User: A phenylalanine lies among the hydrophobic strand residues at this site on the peptidylprolyl isomerase of Aquimarina algiphila. How does my 63-residue minibinder meet that surface?

Target: MKKTLIAISLLALSYSCSSDNDSELSFVEQVEQQRQITESERKQRVVIQKYLSDNSLTAKETGTGLYYMITNHGNGQKLTTNSIIKFSSKMYSLDGELNNNPIILFDKIVHLNSAIQEGLLLLKTGGSATLIMPSTLHRRQESLLKNKPAIFEIEILELLN

Starting binder: MSEKLNKAIEEIIQILKNKKVTEKEALEIVRKKLKEYGLEENFSEKERKEILKNILEFIDFLQ

Predicted structure:
């Protein structure tokens, strides 16, 4: 069933049907939420591209909307979602200055945010990258990063398994 | 900040990302870790709450 046909039917339903008002309002609210998400993604893509241009940076974009810059591909072992890694991490906004030290953690890749997993799987052990994530990818809801891109700097220090 | 504070924060993150705890329990974990690194007297209760808030935001970002 095509999404275009569903959208046309929604407009007709909201025009004609008062007895299903609660159902149509819930559906109309879902459509409006999706429109807001799509517009936010578009605006954030523009902001990210301007950031890159203003700083003379070049990043690749994945099909999920993740932007990445590989500093070092690494020369160790390939990683999988089952890999347990020791890594250095730092997070900040496009407008923020870096004002803290990187934080060293360990975790299994599959337990991390899916955009972080996508970025990590581009690297081998010893690799490093900068990830720029629209808010749909980092999903911070009650944060200074709400509706804003986040920058995540990573370095894979060690494969633990 | 000092190397000690950074290490305390790293250890608190490792603990809290793997546990479901109340806010009171989380604050006690922060206090105990700061004490282990000799930093307990460097931070008021208000400052420890701010440290916890920042840690929880970072954990939420990672996951």
């Amino acid at each position: 069933m095509k999404k275009t046909l569903i959208a046309i039917s929604l407009l007709a339903l909201s025009y004609s049907c008062s007895s299903d008002n609660d159902s149509e309002l819930s559906f109309v609210e879902q459509v409006e939420q999706q429109r807001q998400i799509t517009e936010s993604e578009r605006k954030q893509r523009v902001v990210i591209q301007k950031y890159l241009s203003d700083n003379s940076l070049t990043a690749k974009e994945t099909g999920t909307g993740l932007y990445y810059m590989i500093t070092n591909h690494g020369n160790g072992q390939k990683l999988t979602t089952n890999s347990i890694i020791k890594f250095s991490s730092k997070m900040y906004s496009l407008d923020g200055e870096l004002n803290n030290n990187p934080i060293i953690l360990f975790d299994k890749i599959v337990h991390l945010n899916s955009a972080i997993q996508e970025g990590l799987l581009l690297l081998k052990t010893g690799g490093s990258a900068t990830l720029i994530m629209p808010s749909t990818l980092h999903r911070r809801q009650e944060s200074l990063l709400k509706n804003k891109p986040a920058i995540f700097e990573i370095e894979i220090l060690e494969l633990l398994n | 900040m000092s190397e000690k504070l950074n290490k305390a924060i790293e250890e608190i993150i490792q603990i809290l990302k793997n546990k479901k705890v109340t806010e009171k329990e989380a604050l006690e974990i922060v206090r105990k870790k700061l004490k282990e690194y000799g930093l307990e007297e460097n931070f008021s209760e208000k400052e420890r709450k701010e440290i916890l808030k920042n840690i929880l935001e970072f954990i939420d970002f990672l996951q």

Model: All structures and binding outcomes here are computed predictions, not measurements. That phenylalanine, target F152, meets binder helix 3, while helix 1 lies along target residues P102 to D107. Residues numbered above 63 are the target's; all others named here are the binder's. Each variant is compared with the incumbent, the best design so far.

User: What do E10Y and F61I do together?

Model: E10 in helix 1 touches I103 and I104, hydrogen-bonding to the latter's backbone; F61 in helix 3 nestles among M91, M133, H138, R140, A150 and F152. The modelled interface deteriorates sharply. No reliable binding arrangement emerges, and neither substitution can be blamed separately.

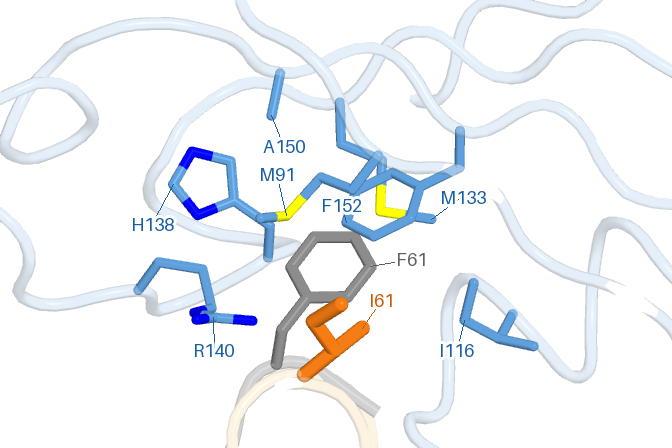
F61I near M91, H138 and F152, with the old side chain gray, the new one orange and target residues blue. These views use one predicted model apiece and draw its polar contacts as dashes; the text counts only contacts that most of the models share.

User: And E57T?

Model: E57 in helix 3 rests against R140 and hydrogen-bonds to it through its own backbone. Predicted affinity is essentially unchanged, so the incumbent stays. Threonine keeps both interactions, suggesting that glutamate's charge adds little.

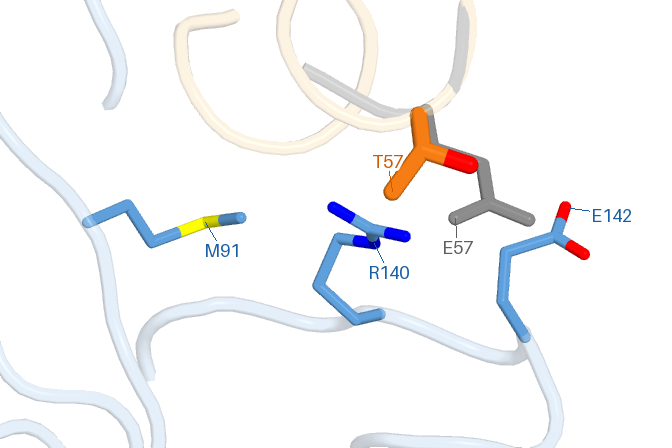
E57T beside target M91, R140 and E142.

User: What about F61D?

Model: This replaces the ring lying against M91, M133 and F152 with a short acid. Predicted affinity is far lower, and the binder's placement becomes uncertain. Burying a charge among nonpolar side chains probably costs too much hydration.

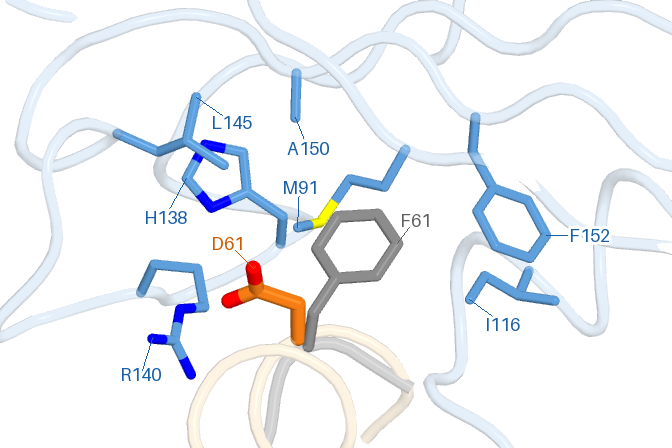
F61D overlaid on the earlier pose, near target M91, H138 and F152.

User: How does F58Q fare?

Model: F58, in helix 3, leans on M91. The substitution is predicted to diminish binding greatly, leaving no dependable model of the complex. A polar amide is likely a poor substitute for an aromatic face against methionine.

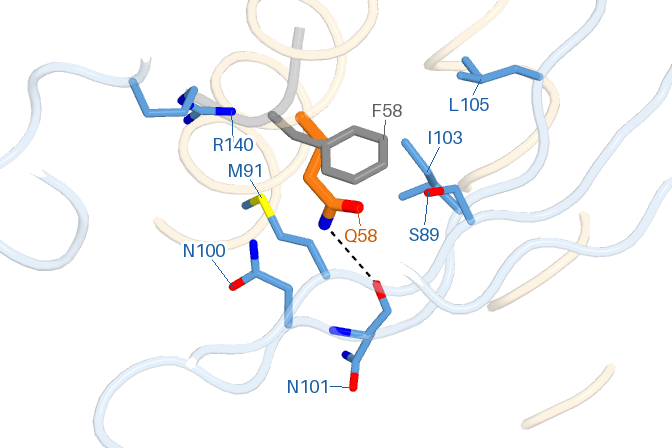
F58Q among target M91, I103 and L105.

User: What happens with L62S?

Model: L62, at the end of helix 3, touches F152 and shares a backbone hydrogen bond with N113. The modelled interface deteriorates severely, with no convincing fit. Serine could still make that backbone bond, so lost hydrophobic bulk is the likelier cause.

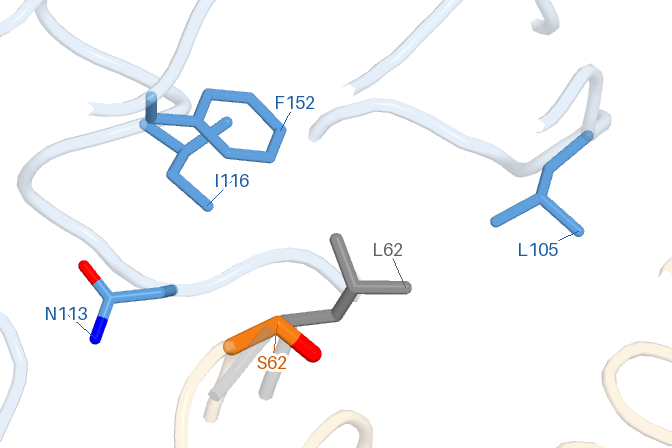
L62S overlaid on the earlier pose, near target N113, I116 and F152.

User: And Q14Y, in helix 1?

Model: Q14 lies against L105 and F106 and hydrogen-bonds to the F106 backbone. Predicted affinity is much lower with tyrosine. Its contacts cannot be trusted, but a rigid ring may fit poorly where a flexible amide reaches the strand's backbone.

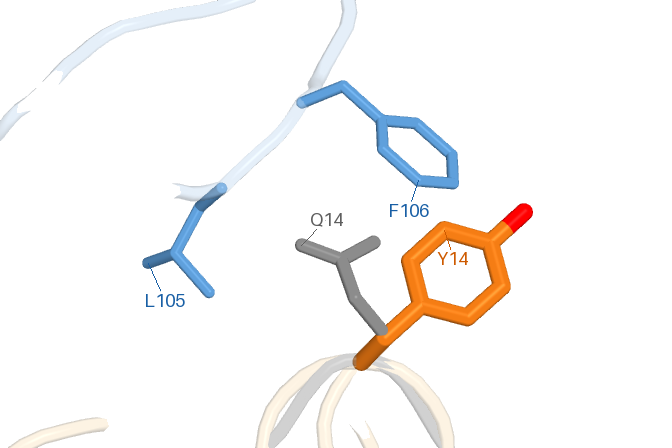
Q14Y overlaid on the earlier pose, beside target L105 and F106.

User: What does K17H do?

Model: K17 in helix 1 forms a salt bridge with D107 and a hydrogen bond to the F106 backbone. Histidine is predicted to diminish binding steeply, and the binder has no clear placement. This shorter, mostly neutral side chain may fail to reach those partners.

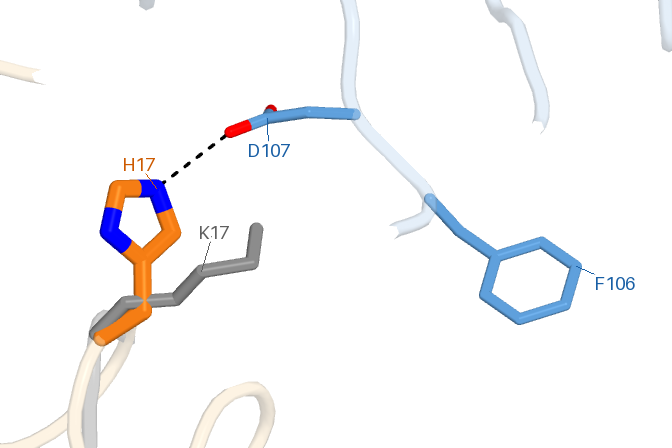
K17H beside target F106 and D107.

User: Suppose E57T is paired with F61A?

Model: Both original residues touch R140, and F61 also fills the space around M91, M133 and F152. The modelled interface improves, making this variant the incumbent.

A61 touches H138 and F152. T57 now meets L144 and L145 and hydrogen-bonds to the L144 backbone. F58 gains I103 and L105, and D60 bonds to the R140 backbone, although Q14 loses L105. Since E57T alone is neutral, the gain seems to need alanine, by itself or with threonine. Its small nonpolar side chain may let helix 3 settle differently.

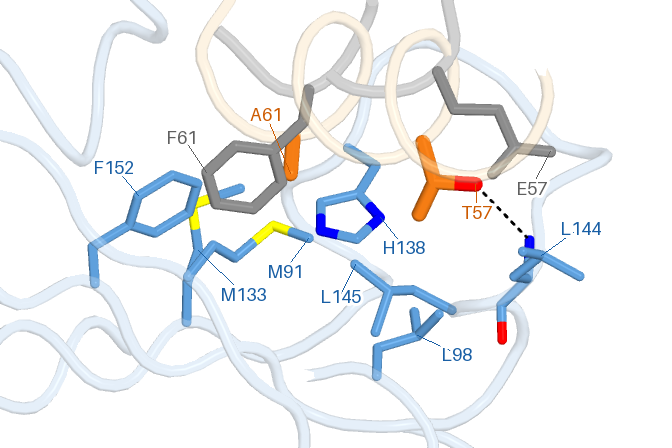
F61A and E57T with target H138, L144, L145 and F152.

User: With those carried forward, what does I13M do?

Model: I13 in helix 1 now touches L105. Predicted affinity stays about level, and isoleucine is retained. Methionine reaches both I103 and L105, but F58 trades L105 for N100 and A61 loses H138, so the changes may cancel.

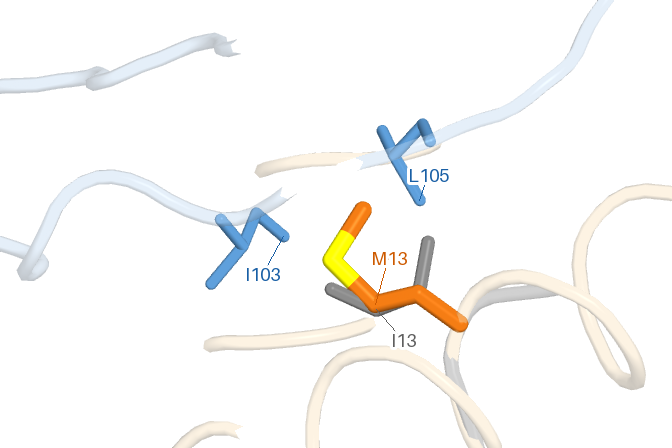
I13M beside target I103 and L105.

User: How about E10W with T57H?

Model: E10 holds the strand at I103 and I104, while T57 engages the loop at L144 and L145. Together the substitutions are predicted to diminish binding drastically. No credible complex remains; either ring might crowd its neighbours, but their effects cannot be separated.

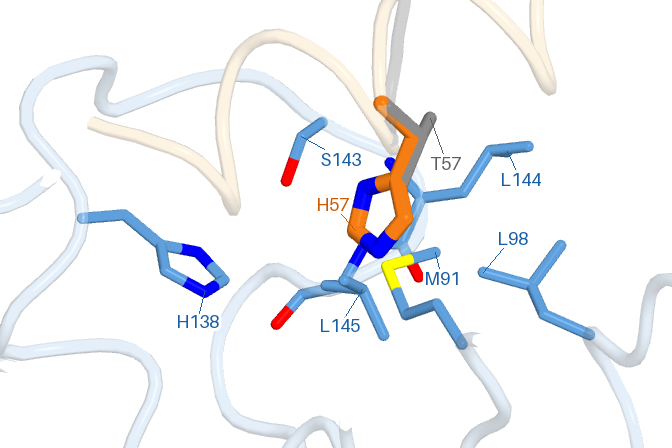
T57H overlaid on the earlier pose, near target L98, L144 and L145.

User: And E10D with D60T?

Model: E10 hydrogen-bonds to the I104 backbone, and D60 in helix 3 rests on R140 and bonds to its backbone. Predicted affinity is far lower, with the binding geometry unresolved. Aspartate's shorter reach or the loss of the acid at 60 could each matter.

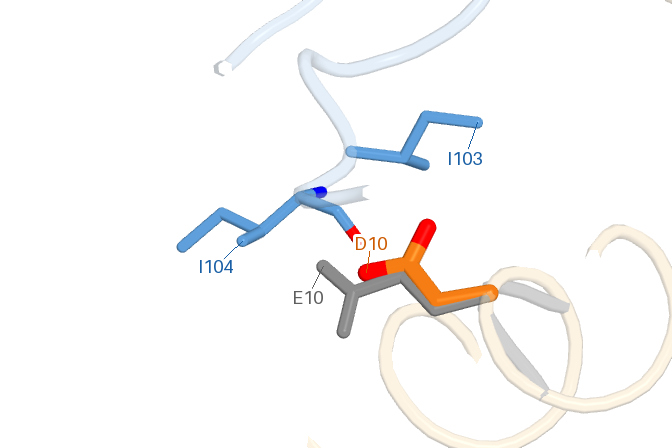
E10D overlaid on the earlier pose, beside target I103 and I104.

User: What about T57W alone?

Model: T57 sits against L144 and L145, bonded to the L144 backbone. The modelled interface deteriorates. Tryptophan touches L98 and L145 but lacks that bond, and D60 loses its hold on R140, though Q14 regains L105. The large ring may displace helix 3 from the loop.

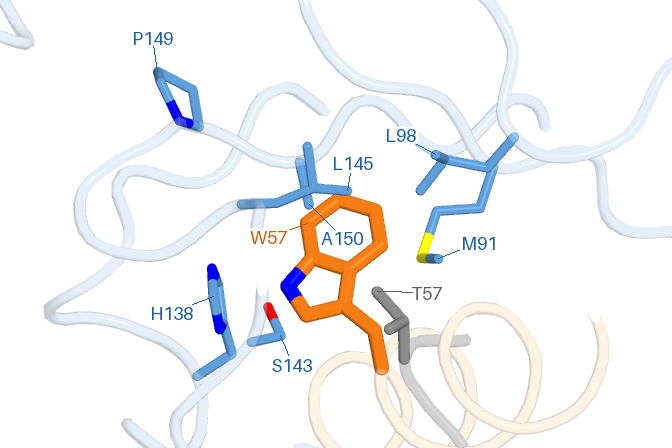
T57W among target M91, L98 and L145.

User: What comes of Q14F plus L62M?

Model: Q14 touches F106 and bonds to its backbone; the incumbent's L62 sits among F87, L112 and F152. Predicted affinity is lower. F14 makes no lasting target contact, M62 swaps L112 for I116 while keeping the N113 backbone bond, and F58 loses a contact with F152. Losing glutamine's hydrogen bond is a plausible cause, but methionine may contribute.

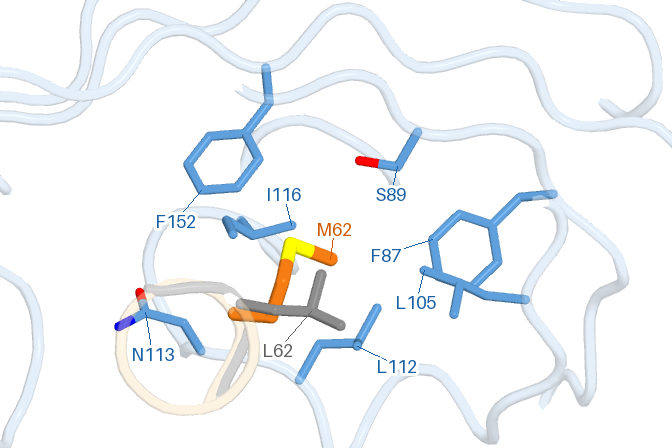
L62M among target F87, L112, I116 and F152.

User: How does K17Y turn out?

Model: K17 still pairs with D107 and bonds to the F106 backbone. The substitution is predicted to boost binding and joins the incumbent. Y17 lies against L105 and D107 and hydrogen-bonds to D107. Q14 takes over the bond to the I104 backbone from E10, F58 gains N100, and I13 loses L105.

The salt bridge thus appears dispensable. Tyrosine probably offers both a packing surface and a hydrogen-bond donor that reaches farther than histidine's.

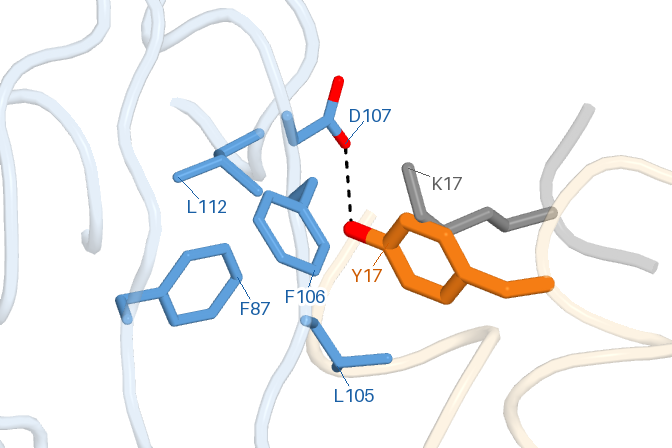
K17Y with target L105, F106 and D107.

User: And N18H?

Model: N18, in the loop after helix 1, has no persistent contact with the target. With histidine, predicted affinity is higher, and this variant becomes the incumbent. H18 hydrogen-bonds to the F106 backbone, Q14 gains I103, and D60 no longer rests on R140. Histidine may help by engaging backbone that K17 previously held.

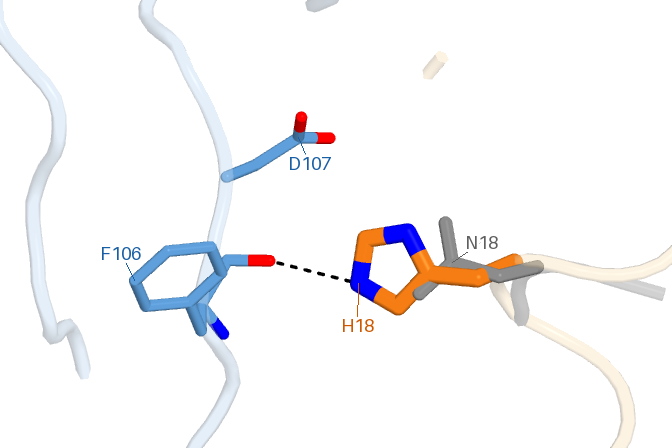
N18H beside target F106 and D107.

User: What does K53R change?

Model: K53 in helix 3 lies against L144. The modelled interface is about as good as before, so lysine stays. Arginine touches the same leucine, suggesting that either long side chain serves.

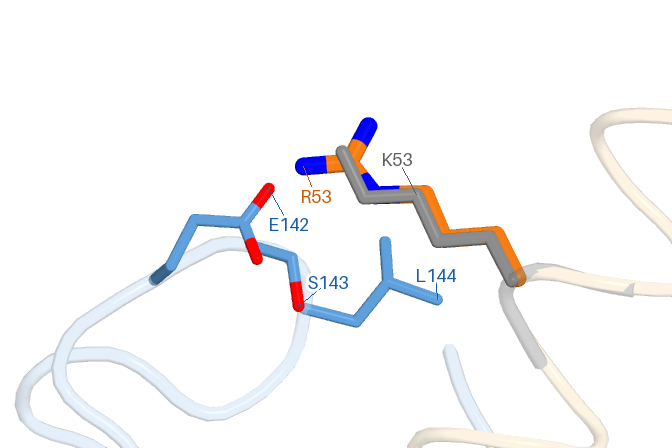
K53R near target E142, S143 and L144.

User: Which design is best overall?

Model: The one carrying K17Y, N18H, E57T and F61A. Its predicted affinity is far higher than the starting binder's, and its interface is modelled with confidence.

Final binder: MSEKLNKAIEEIIQILYHKKVTEKEALEIVRKKLKEYGLEENFSEKERKEILKNILTFIDALQ

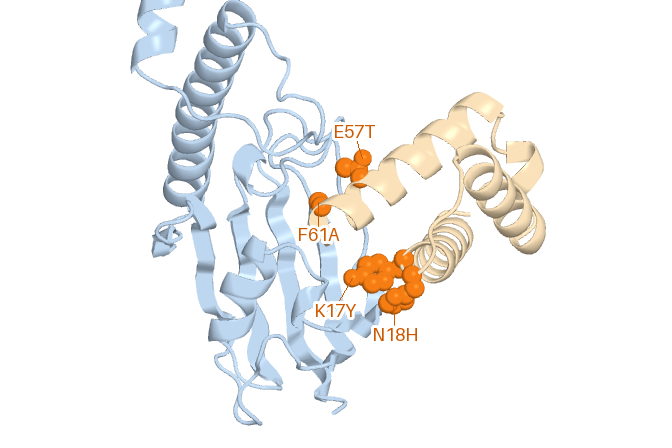
The final complex, with the target pale blue, the binder pale orange and the substituted side chains as orange spheres.

User: So what does this target want from a binder?

Model: The predictions favor hydrophobic anchors on helix 3: phenylalanine at 58 against M91, I103, L105 and F152, and leucine at 62 against F87, L112 and F152, with its backbone bonded to N113. Beside them, they favor small side chains, alanine at 61 paired with threonine at 57.

Along the target strand from I103 to D107, they favor hydrogen-bonding groups with suitable reach: glutamine at 14, tyrosine at 17 and histidine at 18. Positions 13 and 53 tolerate the conservative substitutions tried.

They disfavor polar replacements for the anchors, an acid at 61, tryptophan at 57, histidine at 17 and tyrosine, perhaps any aromatic, at 14. Keeping E10 looks prudent, although its substitutions all come paired with others, leaving its own contribution uncertain.